Engineer: The target is a putative NAD(P)H nitroreductase, with this sequence: MKAEELLTTRSSMPRLNEPGPTQEQLELIQAAAVRAPDHMGLAPYQFILFQGKERQVLADVYQQAARLNDFSETVVEQAGQLPFRAPLVIASCLRLQDHKKVPRDEQLCTVACATHGMQQAAFAQGIGAIWRTGWMAEDDFIKEQLGLSVDDAIVGFLYVGTPAVPTPVKPQKDPSPFFINGNDLVLD

The starting design is a 66-residue minibinder: NIEYELDFLLANFIANLQFAIKKALKENPGLGPEERRKMARKILAEEMPAFQADFDELLEELEAAQ

Computed backbone of the complex, before any changes:
Amino acid sequence: MKAEELLTTRSSMPRLNEPGPTQEQLELIQAAAVRAPDHMGLAPYQFILFQGKERQVLADVYQQAARLNDFSETVVEQAGQLPFRAPLVIASCLRLQDHKKVPRDEQLCTVACATHGMQQAAFAQGIGAIWRTGWMAEDDFIKEQLGLSVDDAIVGFLYVGTPAVPTPVKPQKDPSPFFINGNDLVLD
Amino acid sequence: NIEYELDFLLANFIANLQFAIKKALKENPGLGPEERRKMARKILAEEMPAFQADFDELLEELEAAQ
Repeated sequence: MKAEELLTTRSSMPRLNEPGPTQEQLELIQAAAVRAPDHMGLAPYQFILFQGKERQVLADVYQQAARLNDFSETVVEQAGQLPFRAPLVIASCLRLQDHKKVPRDEQLCTVACATHGMQQAAFAQGIGAIWRTGWMAEDDFIKEQLGLSVDDAIVGFLYVGTPAVPTPVKPQKDPSPFFINGNDLVLD
Repeated sequence: NIEYELDFLLANFIANLQFAIKKALKENPGLGPEERRKMARKILAEEMPAFQADFDELLEELEAAQ
């Protein structure tokens, strides 16, 4: 795949089967993550891999968090099934670094770029991926169980595996409404 | 199958909605009933577009799997 094609066609795939990435494929995904722009080289991330039996660890955490939120038994049961929807789940986390010049928002952006880098590396190799968030990424119990402090964050859970069907081709979005020339600014 | 995938989408939507409302009530413990309902409606309005997008994506995936 050409780099230009990757950058303009990368798409999420929520239907994921075995096998997960090979060790060589996973190494490329990991290498892409740490290429994220990182002001002052803080490396403000922690990636946690759940594959095979390790997905049960995450399932138990999700299920207990759902119980602590007083969700229905249907939601509690479904929460415990989520990590098994892919052969590999990566928790992509901000590990906040104390630095006078690099605020939390910049460090959060670094982790988001790392997560997107992993999505691109997966897609480039024909591997399906989808970046999921929602209440599981905001829940304090889940953060604590993943070894995160209150000021840290779960940026998302990246589900990775073999696409169950050909990845859908999404329509190209027109970028023109989002780009303006500097001369068009209304400056006071 | 579509029923199984729809069940996951619905469970996820319900959980996200419940979590957001519960968090907002916890952060605003003094709200009266009308203010609570207004806040719940606002949160629902914020969650519905994401659910619609997820549902549309599911339909597109099923079409591609033909």

Where do they meet?

Analyst: On the binder's first helix, E5 pairs with the target's R15 and R85, F8 rests against L82, N16 hydrogen-bonds to the backbone of W135, and F19 lies against F71 and W135. On its second helix, E57 and E61 form salt bridges with the target's K170 and R15. All structures and binding effects here are computed, not measured.

Engineer: Each variant changes the parent, the best design so far. Is E5→Y + A11→L + F19→E bad news for predicted binding?

Analyst: Yes, very bad news in the prediction, with no reliable placement on the target. The binder gives up E5's salt bridges and trades the F19 ring for a carboxylate, which the target's nearby E138 and D139 may repel.

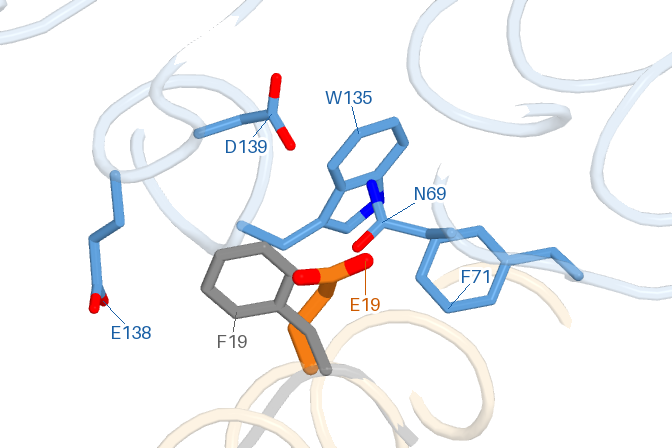
F19→E overlaid on the parent's pose near F71, W135, E138 and D139, with the old side chain gray, the new one orange and target residues blue. Each close-up shows one of several predicted models, with close polar atoms joined by dashes; the text follows the consensus of the predictions, so the two can differ.

Engineer: Does E5→Y + F19→L lose or gain modelled affinity?

Analyst: It loses a great deal of predicted affinity, and its position is uncertain. Leucine is hydrophobic but lacks a flat ring to lay against the target's F71 and W135. Removing E5's charge could also contribute.

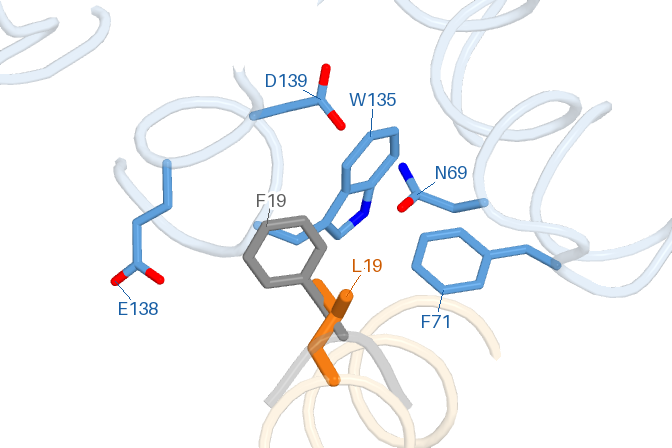
F19→L beside the target's N69, F71 and W135.

Engineer: Is the predicted binding of A11→K + F19→T + E61→W weaker or stronger?

Analyst: Much weaker in the model, with no dependable pose. Threonine probably covers too little of the surface under F19, and tryptophan cannot keep E61's salt bridge to the target's R15.

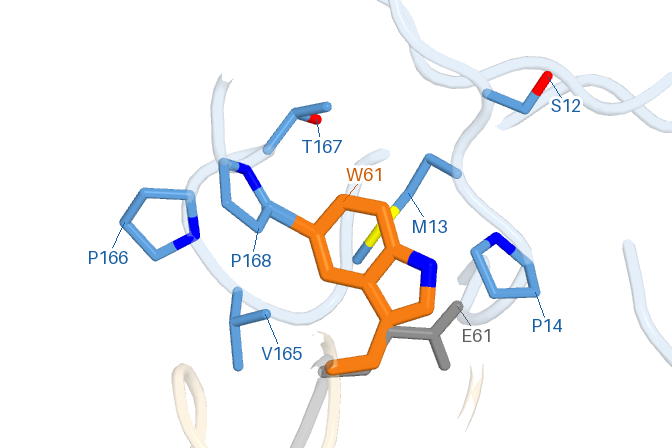
E61→W near the target's M13, P14, V165 and P168.

Engineer: What do you expect Y4→R + D7→S to do to binding?

Analyst: It is predicted to strengthen it, so this becomes the parent. D7 only grazes the target's Q78, whereas serine hydrogen-bonds to it. That may outweigh placing R4, where tyrosine has no lasting contact, near the target's equally positive R85.

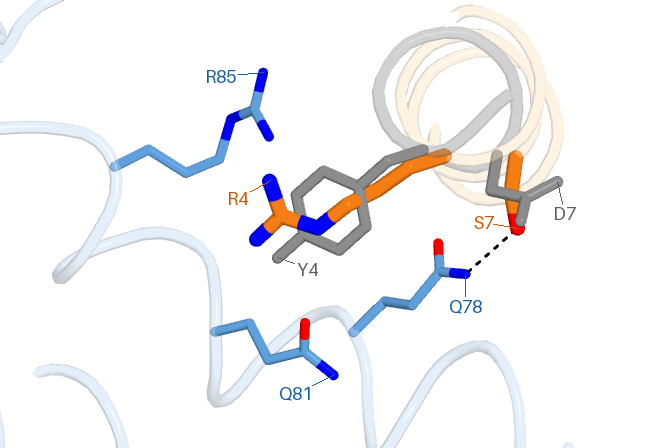
Y4→R + D7→S with the target's Q78, Q81 and R85.

Engineer: Is F19→L + L58→V expected to hold the target more firmly?

Analyst: No, far less firmly in the model, which cannot place it with confidence. E5 is intact this time and L58 has no regular contact to lose. That points toward the missing F19 ring, though valine could also disturb the binder's helix.

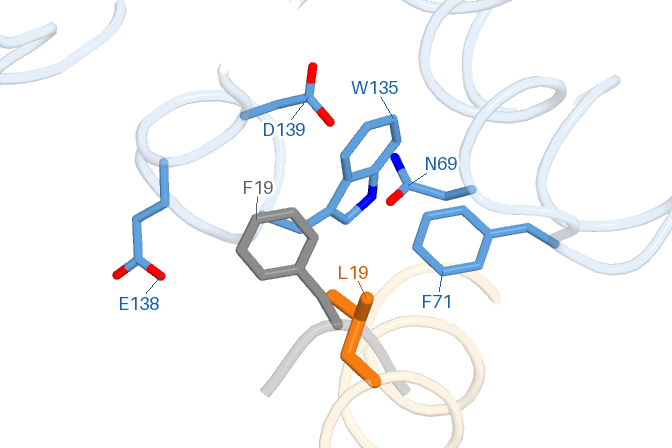
F19→L with the target's F71, W135 and E138.

Engineer: Is N12→L + N16→Q + Q18→K bad news?

Analyst: Yes, predicted binding falls and the pose is unresolved. In the parent, N12 brushes the target's W135 and M136, Q18 leans on F71, and N16 bonds to the W135 backbone. Glutamine keeps the amide, but may be too long for that bond.

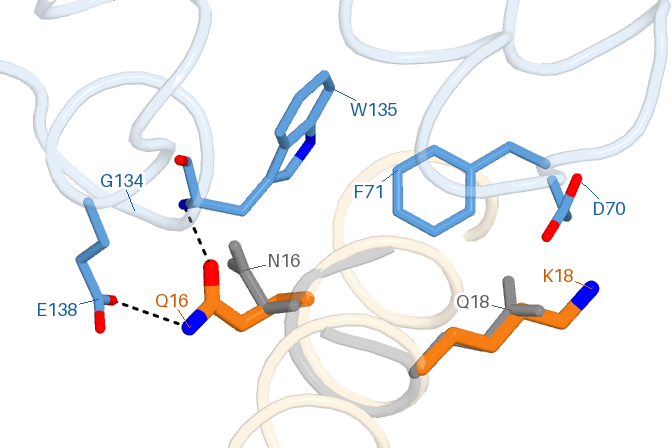
N16→Q + Q18→K near the target's F71, G134 and W135.

Engineer: Does S7→G + I14→E + L25→F lose or gain computed affinity?

Analyst: It gains predicted affinity and is the new parent. Unlike isoleucine, E14 engages the target, hydrogen-bonding to S72 and lying against V75. R4 also no longer sits near the target's R85. Together these may offset glycine's loss of the Q78 bond. Position 25 stays off the interface.

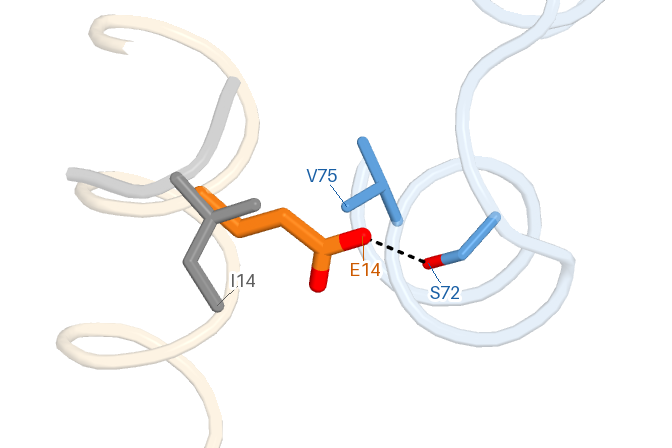
I14→E beside the target's S72 and V75.

Engineer: Is the modelled binding of K22→R + P49→A weaker or stronger?

Analyst: Stronger, by prediction, and both changes carry forward. The contacts don't explain it: arginine bonds to the target's N69 backbone just as lysine does, and position 49 stays clear of the target. Replacing proline might steady the second helix.

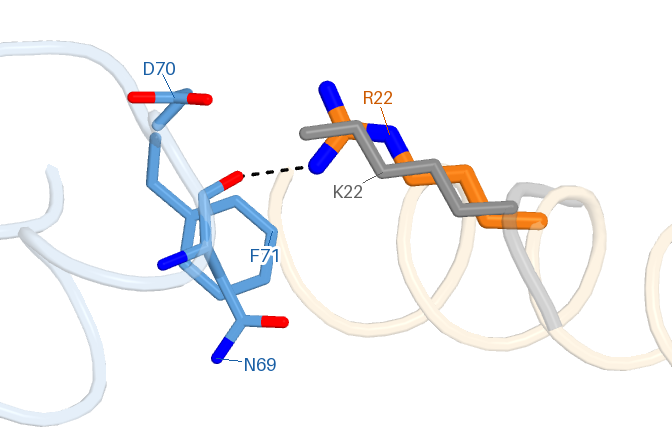
K22→R with the target's N69, D70 and F71.

Engineer: What is E5→R + E57→D expected to do to binding?

Analyst: Weaken it, according to the prediction. R5 still touches the target's R15, but now faces R15 and R85 with their own charge. The shorter D57 loses the target's P14 and K170, and the binder's E61 loses its bridge to R15. The likely cost is poorer charge pairing.

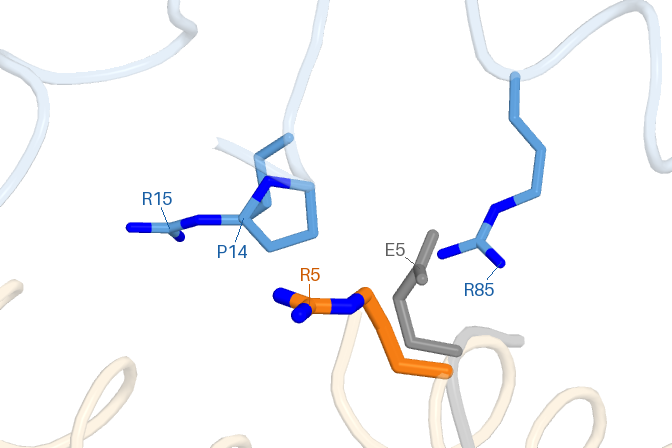
E5→R near the target's P14, R15 and R85.

Engineer: Is L58→A + E61→I + A64→L predicted to hold the target more firmly?

Analyst: Yes, more firmly in the prediction, making it the parent. I61 gives up the R15 salt bridge but extends its contact from the target's P14 and R15 to M13. L64 reaches V165 and P168, which alanine does not. Covering these nonpolar loop residues plausibly outweighs the lost bridge, along with the loss of L58's faint touch on R15 and F19's contact with N69.

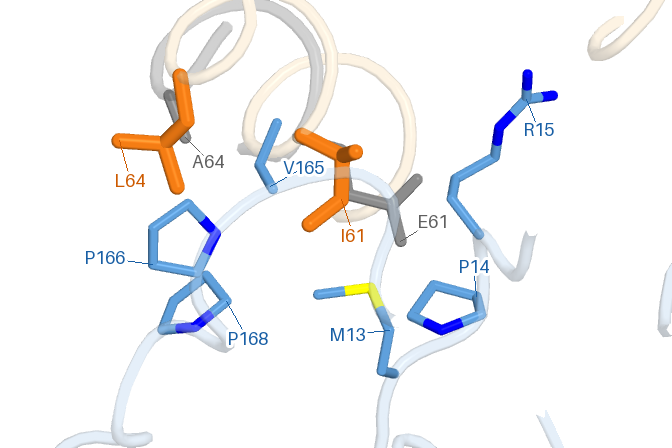
E61→I + A64→L against the target's M13, P14, R15, V165 and P168.

Engineer: Is N12→H + N16→V bad news?

Analyst: Yes, the predicted loss is large, and no trustworthy pose emerges. N12 only skims the target's L82, while valine's side chain cannot replace N16's hydrogen bond to W135. I suspect position 16, though histidine is not cleared.

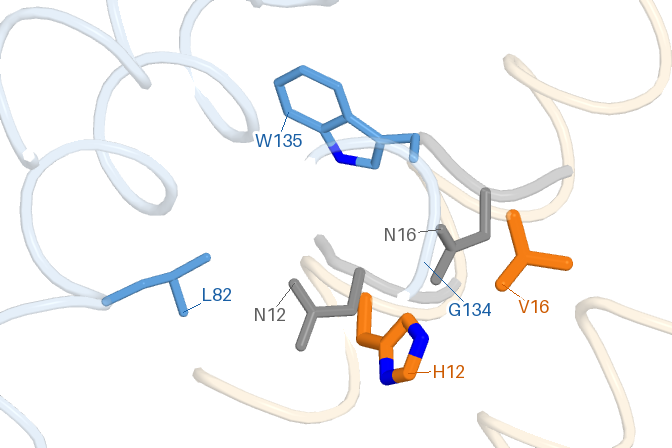
N16→V + N12→H near the target's L82, G134 and W135.

Engineer: Does Q18→W + R22→Y + E57→M lose or gain predicted affinity?

Analyst: It loses modelled affinity. Despite its size, W18 makes less contact with the target's F71 than glutamine does. Y22 drops the N69 backbone bond, and M57 keeps P14 but cannot pair with K170. The binder's F19 also slips off D139, so the blame is hard to assign.

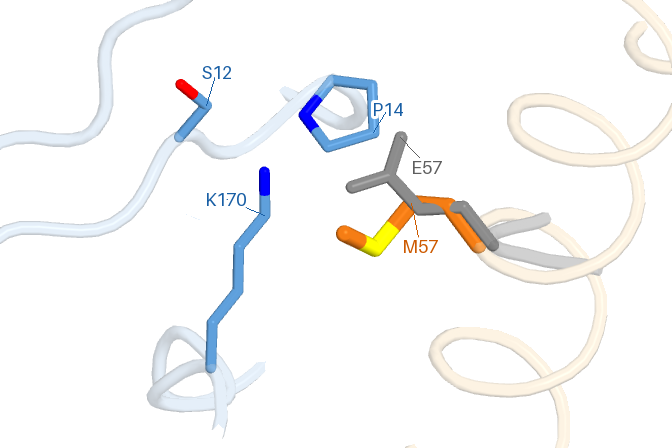
E57→M with the target's S12, P14 and K170.

Engineer: Is the computed binding of G7→A + A11→I + R22→E weaker or stronger?

Analyst: Weaker, by prediction. A7 still just grazes the target's Q78, and I11 adds T74 to alanine's contacts with V75 and Q78. The binder's F8 trades Q81 for a backbone bond with Q78, and F19 regains N69. But E22 loses the N69 backbone bond, perhaps because a carboxylate cannot donate a hydrogen bond as arginine does.

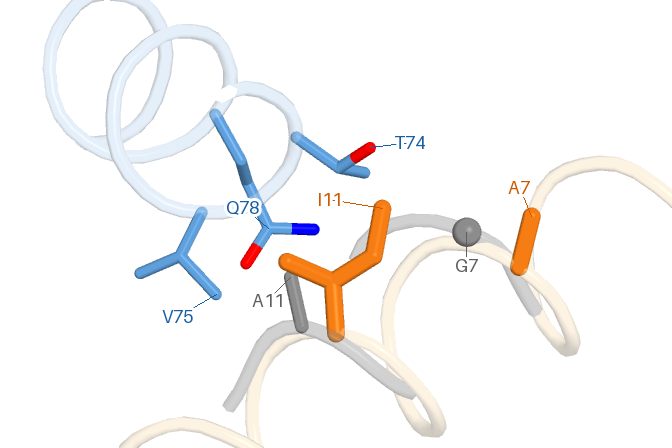
A11→I + G7→A beside the target's T74, V75 and Q78.

Engineer: What do you expect from G7→L + N16→F + E60→K?

Analyst: Much weaker predicted binding, with no clear placement. Phenylalanine removes N16's bond to the target's W135 and may crowd that backbone. The changes at G7, near the target's Q78, and E60, against P168, could add to the loss.

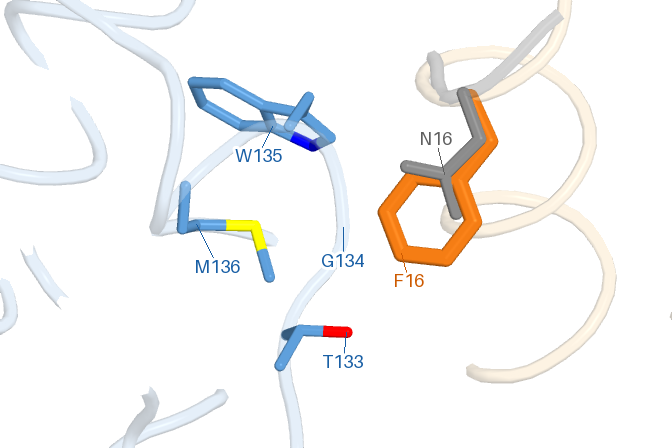
N16→F near the target's G134, W135 and M136.

Engineer: Is G7→Y + E57→M + E60→Y expected to hold the target more firmly?

Analyst: No, about as firmly by prediction, so the parent stays. Y7 lies against the target's T74 and Q78 and hydrogen-bonds to Q81 and the Q78 backbone. The binder's F8 gains a backbone bond with Q78, and Y60 keeps the P168 contact. M57 again loses the K170 salt bridge, which may cancel the gains.

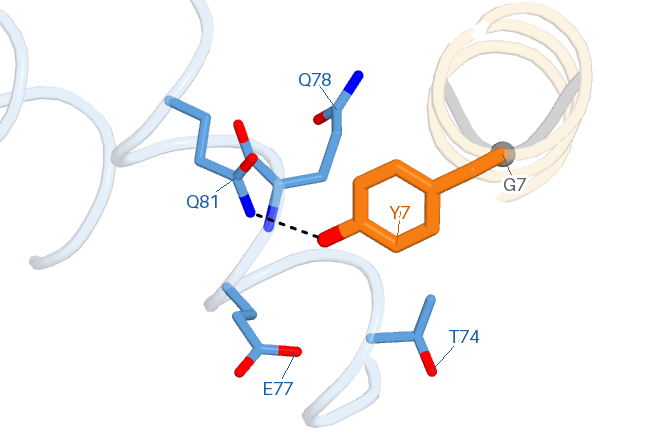
G7→Y with the target's T74, Q78 and Q81.

Engineer: Is I2→F + L62→E + A65→L bad news?

Analyst: No, it is predicted to be good news, and the changes are kept. E62 forms a salt bridge with the target's R15, where leucine has no stable contact. L65 sits against A164 and V165, whereas alanine just brushes V165. Both plausibly help, while position 2 stays away from the target.

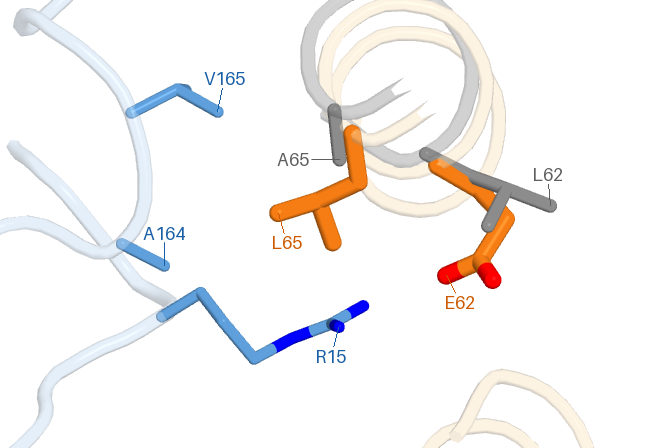
A65→L + L62→E with the target's R15, A164 and V165.

Engineer: Which design is best overall?

Analyst: That last variant, which has a confidently modelled interface and is predicted to bind far better than the start: NFERELGFLLANFEANLQFAIRKAFKENPGLGPEERRKMARKILAEEMAAFQADFDEALEIEELLQ

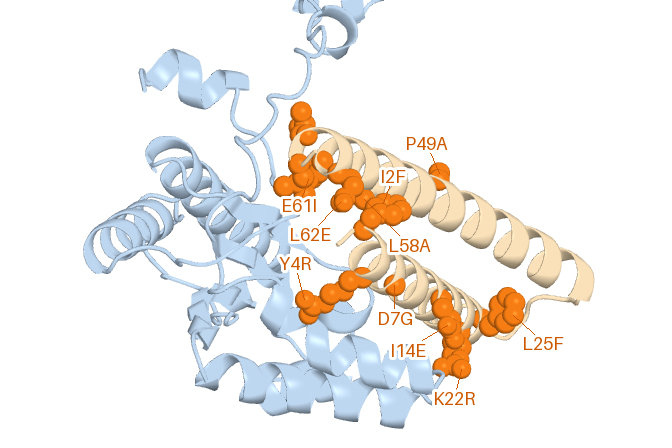
The final complex, with the target pale blue, the binder pale orange and side chains that differ from the start as orange spheres.

Engineer: What does this target want from a binder?

Analyst: On the first helix, the predictions favor an aromatic F19 against the target's F71 and W135, and N16's short amide at the W135 backbone. Every variant replacing either fares worse, although always alongside other changes. The best design also keeps F8 against the target's L82, places E14 at S72, and offers a hydrogen-bond donor, R22, to the N69 backbone.

Facing the target's positive charges, the predictions favor glutamates: E5 for R15 and R85, E62 for R15, and E57 for K170. They also favor branched hydrophobic side chains at binder positions 61, 64 and 65, covering the target's M13, P14, A164 and V165.

They argue against a positive charge at binder position 5, shortening E57, or losing the donor at 22. Extra bulk and new contacts at 7 or 11 bring no predicted net gain in variants that also give up a polar interaction elsewhere.